# Fitting a helical minibinder to a bacterial SAM-dependent methyltransferase

A phenylalanine in a loop was the landmark of this site on a bacterial SAM-dependent methyltransferase. More aromatic rings lay nearby, along with charged side chains that included a pair of arginines. The binder was a helical miniprotein of 63 residues. All structures and binding effects described here were computed, and none was measured.

Target sequence: MESTETARLFDQWALNGRAEGMERGHQTRAVQALEAMPISLDDKLLDLGCGNGWASRWLRAKTGSFGFVAGVDASAEMVALAKQVSSRRNSVQFRQALFEDLPWADGFFDHAFSMEALYYALDLDKALGSVARVLRPGGSLTVCIDFYEENPHCHGWQQMMGIPMLLLSEAQWRQALVDAGLVVDDCFRCYDSRAVDPGKSPEEQAAELHFRTEVGSLALRAVKA

Starting binder: SERDEFFDKFLDFMMSFQAYNVDKLKALGLSDEEMEALFTQIAKEELPEYGKAFDEYMKWKEQ

In the starting model, the binder's Val22, Asp32, Met35 and Phe39 surrounded that landmark, the target's Phe66. Along binder helix 1, Met15 and Ala19 lay against target Phe68, while Ala19 and Tyr20 met target Phe108. Binder Asp23 and Lys26 formed salt bridges with target Lys44 and Asp42, respectively, and the start of the helix engaged target Arg88.

Each round applied one or more swaps to the incumbent, meaning the best design so far. Swaps always refer to binder positions.

## Helix 2 and the Phe66 loop

In round 1, introducing E36A lowered predicted binding. Glu36, on helix 2, had only grazed target Phe66, and alanine made no lasting contact. An unfavorable approach between binder Asp32 and target Asp42 also disappeared, so the contacts did not explain the decline. The starting design stayed.

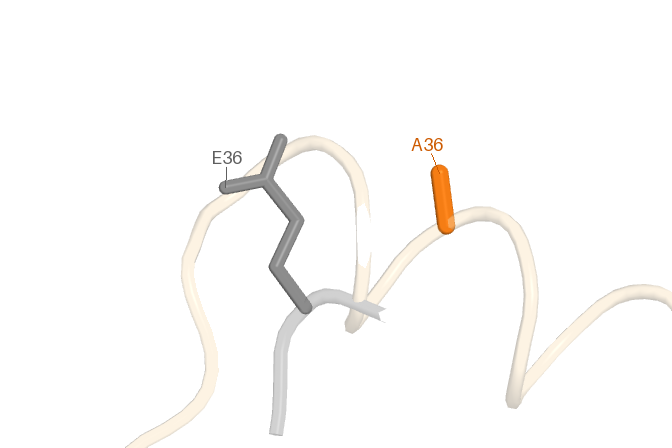
E36A, with the old binder laid onto the new pose and no target residue near enough to draw; close-ups show old side chains in gray, new ones in orange and target residues in blue. Each close-up shows one of several predicted models, with close polar atoms joined by dashes; only those that persist from model to model count as bonds in the text.

With D32R/M35I/Q63E in place in round 2, modelled binding was weaker than the incumbent's. Arg32 turned the repulsion with target Asp42 into a salt bridge, hydrogen-bonded to target Ser65 and stayed against Phe66, as did Ile35. At the binder's tail, Glu63 paired with target Arg89 where glutamine had been idle, and binder Trp60 gained contacts nearby. These attractive additions did not add up to a better design, and all three swaps were dropped.

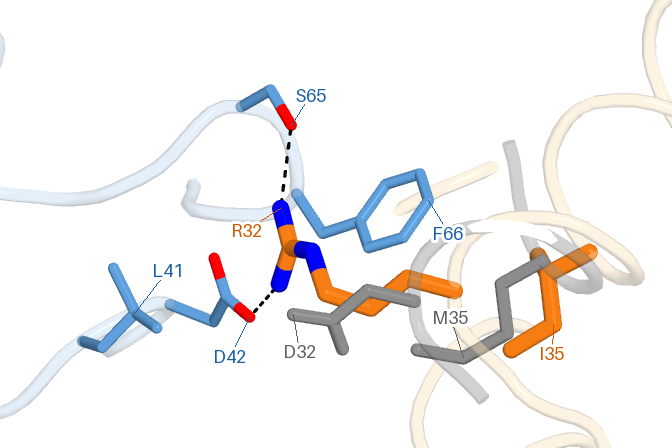
D32R and M35I beside target Leu41, Asp42, Ser65 and Phe66.

## Helix 1 along Phe68 and Phe108

The predicted affinity conferred by A19W/Y20F/E36M in round 3 trailed the incumbent's badly. The variant could not be placed reliably on the target. Ala19 had fitted against target Phe68 and Phe108, so tryptophan may have been too bulky there. However, Tyr20 also lost its hydroxyl beside Phe108 and Glu36 lost its charge, leaving the cause open.

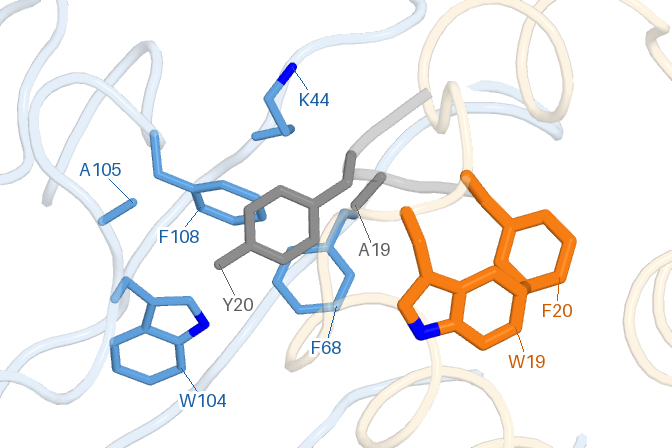
A19W and Y20F, overlaid on the earlier pose, with target Lys44, Phe68, Trp104 and Phe108.

When Q18E was made in round 4, the binder was predicted to bind far worse. Gln18 had just brushed target Ser65 and Phe66, yet glutamate left no dependable pose. The two side chains are nearly the same shape, which suggests that a negative charge was unwelcome beside this loop, perhaps because it was costly to shield from water.

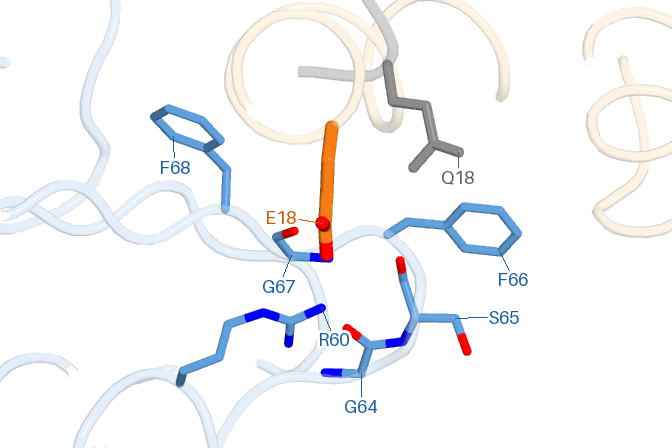
Q18E, overlaid on the earlier pose, near target Arg60, Ser65, Phe66 and Phe68.

Given A19Q/D23Q/D32Q, the round 5 variant was expected to fall far short of the incumbent in binding. Its position on the target was uncertain. The swaps put a longer, polar side chain against the target's Phe68 and Phe108, removed the charge that paired with target Lys44, and neutralized Asp32. Either of the first two could have outweighed any relief near target Asp42.

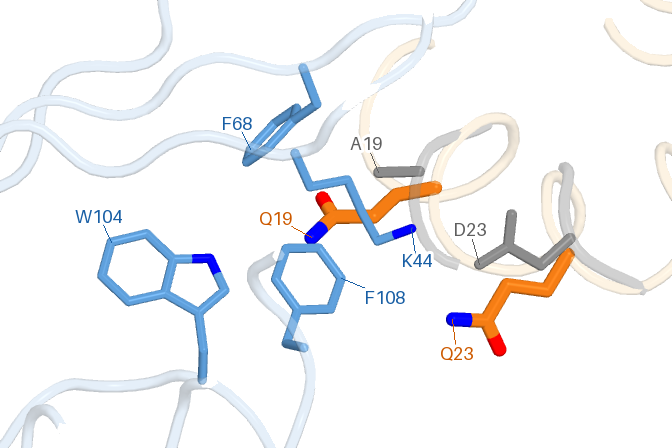
A19Q and D23Q, overlaid on the earlier pose, with target Lys44, Phe68, Trp104 and Phe108.

Introducing D12N/Q18M/D23G in round 6 sharply reduced predicted binding. No convincing complex emerged. Asp12 and Gln18 had made only marginal contact, with target Gln93 and the Phe66 loop respectively, whereas Asp23 had held the salt bridge to Lys44. Glycine both removes that charge and tends to loosen a helix, making it a plausible but unproven culprit.

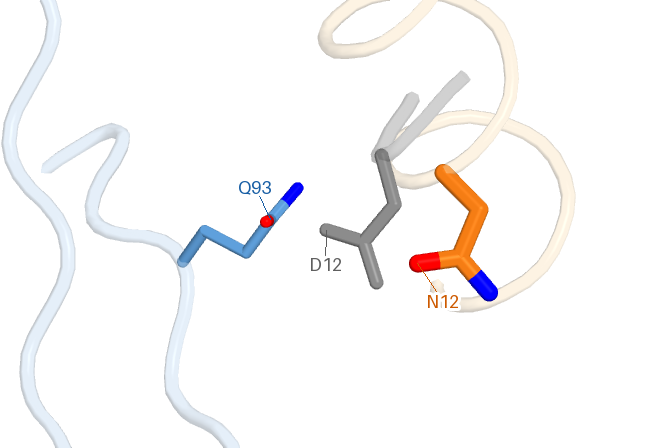
D12N, overlaid on the earlier pose, next to target Gln93.

With A19S/D32E/F39W in round 7, computed binding was much weaker than the incumbent's. The model found no settled arrangement. Serine brought a hydroxyl to Ala19's nonpolar contact, glutamate kept a negative charge at position 32, and tryptophan enlarged a ring that had rested on target Phe66. Their effects could not be separated, and the starting design remained the incumbent.

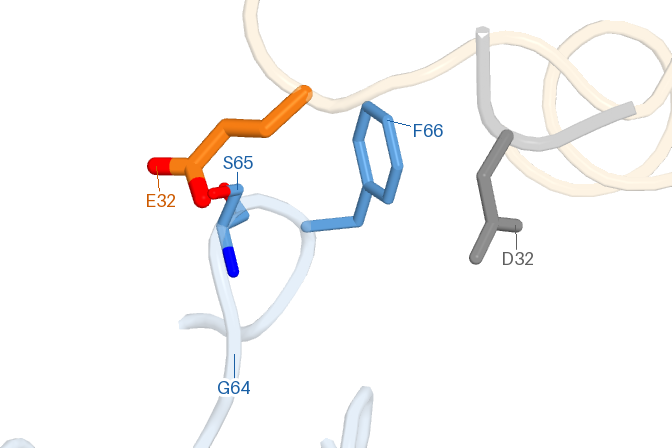
D32E, overlaid on the earlier pose, beside target Gly64, Ser65 and Phe66.

## The binder's ends and the arginine loop

In round 8, the predicted affinity conferred by F13M/Q18K/Q63E exceeded the incumbent's. Position 13 made no steady target contact before or after, and Lys18 gave up glutamine's light touch on the Phe66 loop. Glu63, however, formed a salt bridge with target Arg88. Binder Glu62 paired with target Arg89, and the backbone of binder Trp60 hydrogen-bonded to Arg88.

Meanwhile, binder Phe7 and Asp8 let go of Arg88, and Asp32 no longer sat close to target Asp42. An acidic tail suits neighboring arginines, so this rearrangement may explain the gain, although no swap was tested alone. All three were carried forward.

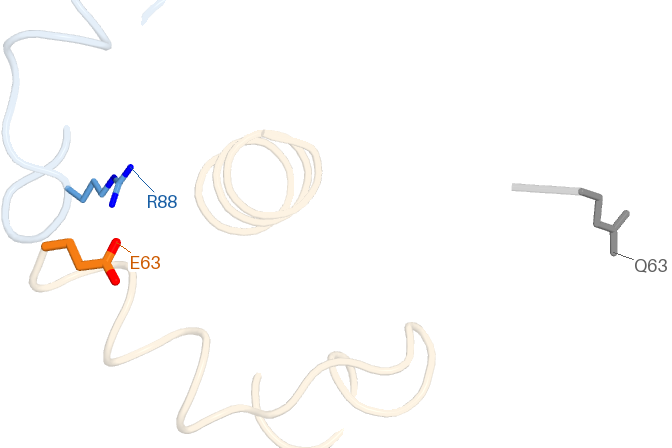
Q63E and target Arg88, with the old binder laid onto the new pose.

Once D4E was made in round 9, the binder was predicted to bind about equally well. Asp4 had formed a salt bridge with target Arg88, which the longer glutamate did not keep, while binder Lys61 gained a backbone-to-backbone hydrogen bond with Arg89. With the tail engaging this loop, the Asp4 bridge appeared dispensable. The swap was not adopted.

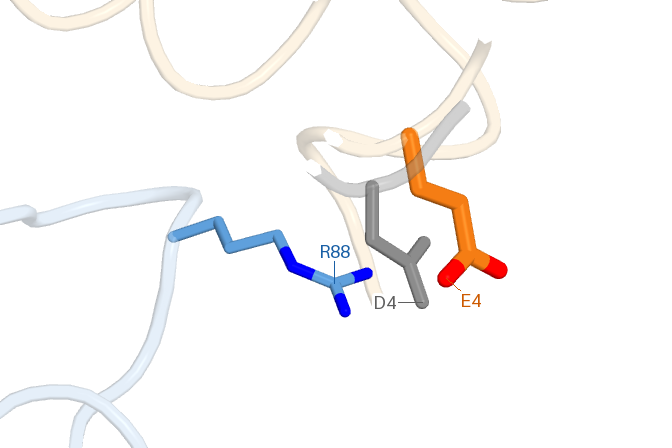
D4E near target Arg88.

## Around Phe66 and behind the interface

Given D32R/E36A/E45D, the round 10 variant was expected to bind far less well than the incumbent. It had no trustworthy pose. Asp32 had leaned on target Phe66, Glu36 had skimmed it, and Glu45 had made no steady contact. E36A had already been unfavorable alone, and aspartate supports helices less well than glutamate, so a disturbed helix 2 was one possibility.

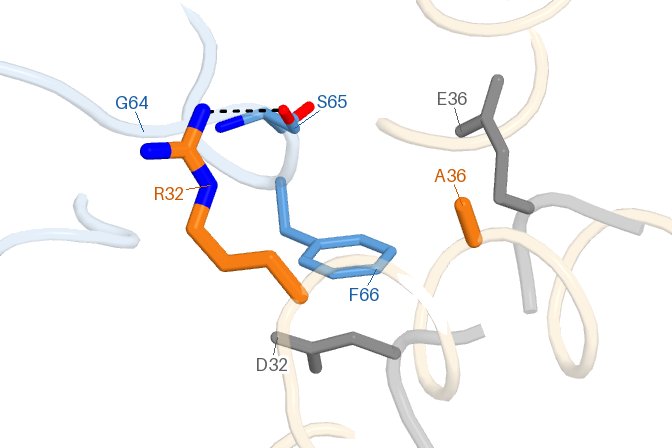
D32R and E36A beside target Gly64, Ser65 and Phe66.

Introducing M35I alone in round 11 lowered predicted binding. Isoleucine still touched target Phe66, but binder Phe39 lost its contact with that ring and Glu36 settled against it instead. Methionine is flexible and unbranched, whereas isoleucine branches close to the backbone. That stiffer shape probably disrupted how helix 2 fitted around the ring, and Met35 was retained.

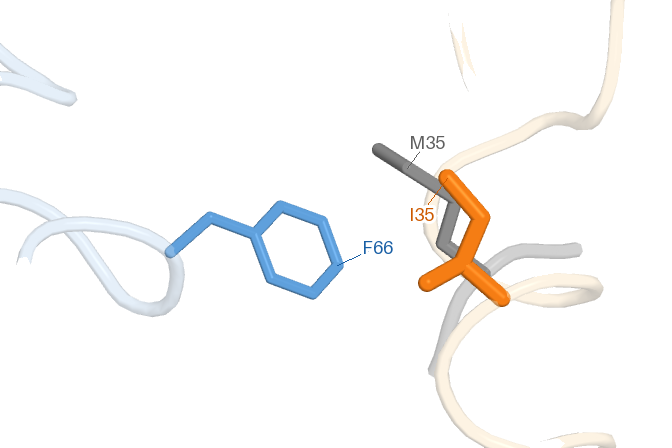
M35I against target Phe66.

With A53S in place in round 12, modelled binding was stronger than the incumbent's. Position 53, in the loop before helix 3, had no steady target contact as either residue. Elsewhere, binder Lys61 came to rest against target Arg89 and the Asp4 bridge to Arg88 disappeared. Serine may have adjusted how the loop presented helix 3, but no direct contact explained the gain. This variant became the incumbent.

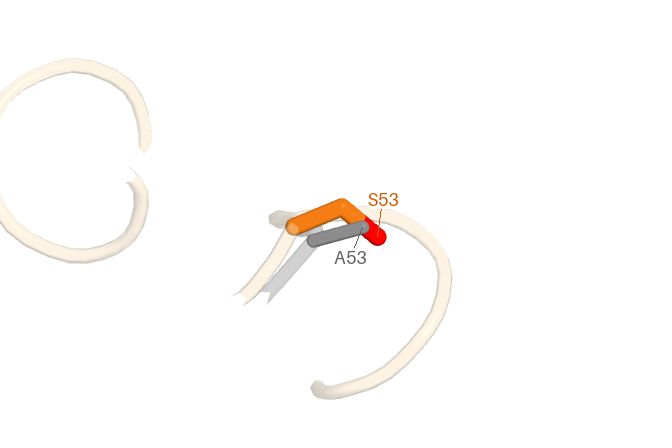
A53S, with no target residue near enough to draw.

The predicted affinity conferred by L25A/E36A/F54Y in round 13 trailed the incumbent's. Positions 25 and 54 stayed off the target, and Ala36 grazed Phe66 much as glutamate had. Binder Lys61 lost its packing against target Arg89. Shrinking Leu25 may have weakened the binder's own fold, though E36A was also a suspect. None of the swaps was kept.

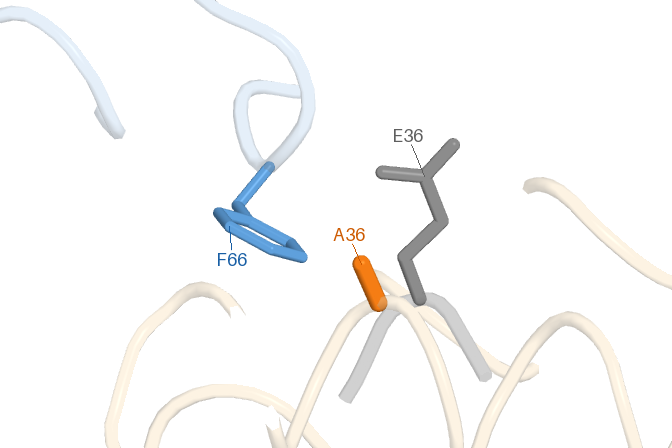
E36A near target Phe66.

When D32R was made alone in round 14, the binder was predicted to bind about as well as before. Like aspartate, arginine lay against target Phe66, and it added a salt bridge to Asp42 and a hydrogen bond to Ser65. The cost of ordering and desolvating a long side chain may have cancelled those gains. Asp32 stayed.

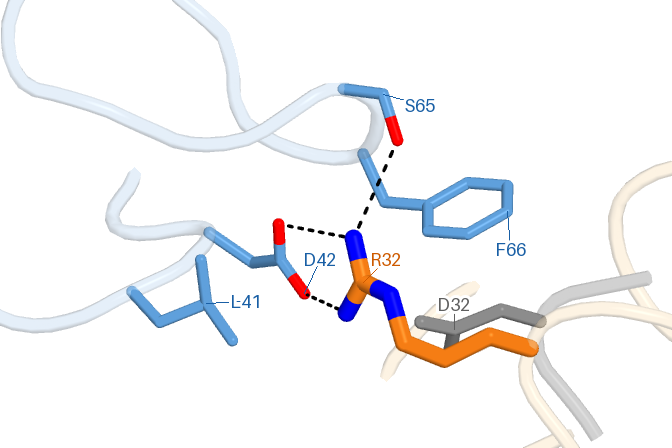
D32R with target Leu41, Asp42, Ser65 and Phe66.

Given F54Y alone, the round 15 variant was expected to roughly equal the incumbent in binding. Neither ring made steady target contact from this helix 3 position. The tolerated hydroxyl pointed suspicion for round 13 toward L25A, E36A or the combination. The incumbent was unchanged.

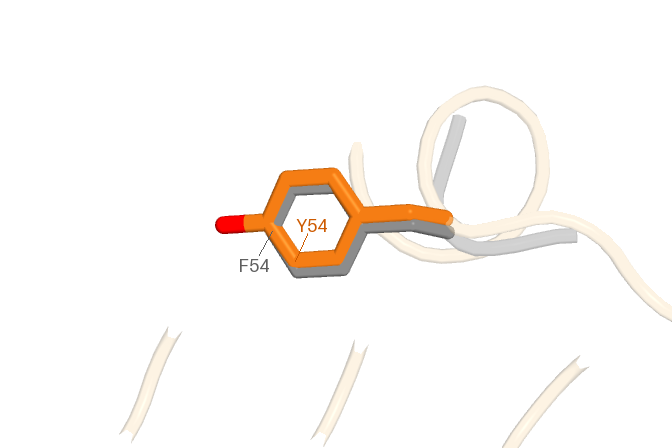
F54Y, with no target residue near enough to draw.

Introducing M35I in round 16, now alongside Ser53, cut predicted binding severely. Met35 had rested on target Phe66, but with isoleucine the complex could not be modelled with any certainty. The direction matched round 11, supporting the inference that shape mattered here as well as hydrophobicity.

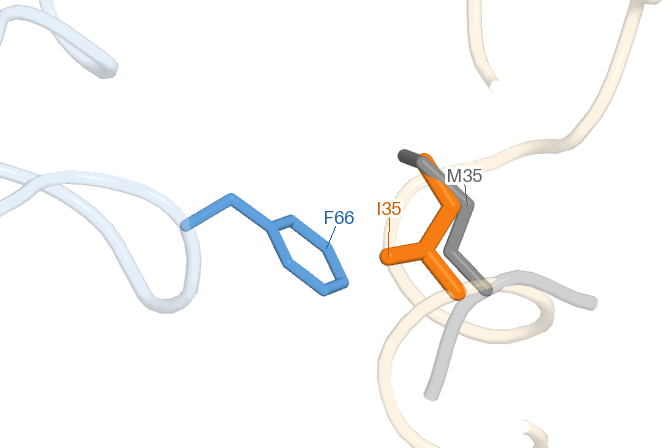
M35I, overlaid on the earlier pose, beside target Phe66.

With D12N/A19G/V22I in round 17, computed binding was far weaker than the incumbent's. No reliable pose was found. Asp12's backbone had hydrogen-bonded to target Gln93, Ala19 had met Phe68 and Phe108, and Val22 had met Phe66. Glycine removed a methyl group and helical stability, while isoleucine added bulk beside the ring. Either could have contributed, and the incumbent stood.

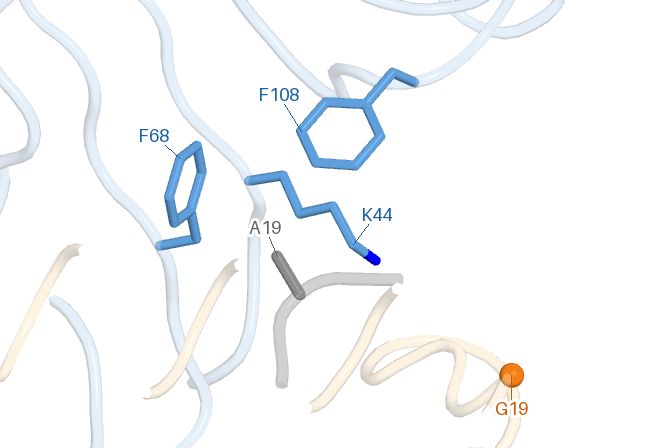
A19G, overlaid on the earlier pose, with target Lys44, Phe68 and Phe108.

## The whole interface

The best design was the round 12 variant, carrying F13M/Q18K/A53S/Q63E. Its predicted binding was far better than the starting design's, and its interface was modelled with confidence.

Final binder: SERDEFFDKFLDMMMSFKAYNVDKLKALGLSDEEMEALFTQIAKEELPEYGKSFDEYMKWKEE

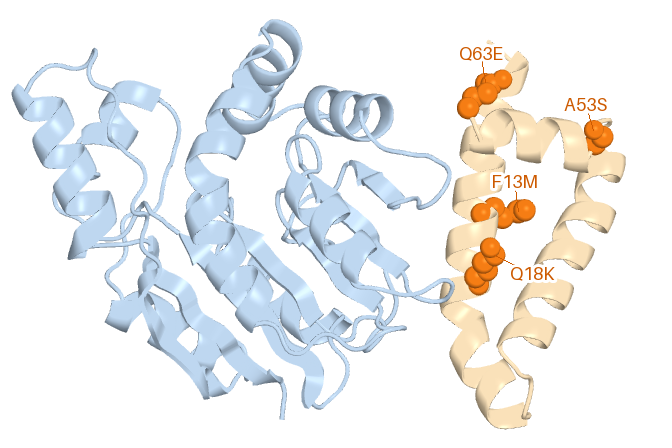
The final complex, with the target pale blue, the binder pale orange and side chains that differ from the start as orange spheres.

The predictions favored keeping nonpolar side chains around the target's aromatic rings: Val22, flexible Met35 and Phe39 at Phe66, Met15 at Phe68, small Ala19 against Phe68 and Phe108, and Tyr20 at Phe108. Every variant that replaced Ala19 fared much worse, although each carried other swaps too.

Among the polar contacts, the best model kept binder Ser16 hydrogen-bonded to target Gln93, acidic Asp23 opposite Lys44 and basic Lys26 opposite Asp42. The target's Arg88 and Arg89 were met by binder Trp60, Lys61 and the acidic Glu62 and Glu63. Away from the interface, serine was preferred to alanine at position 53.

The predictions argued against glutamate at binder position 18, isoleucine at 35 and alanine at 36, and less directly against removing the charge at 23. An extra salt bridge from position 32 brought no clear benefit. Overall, they favored an undisturbed fit around the phenylalanines and an acidic tail beside the arginines.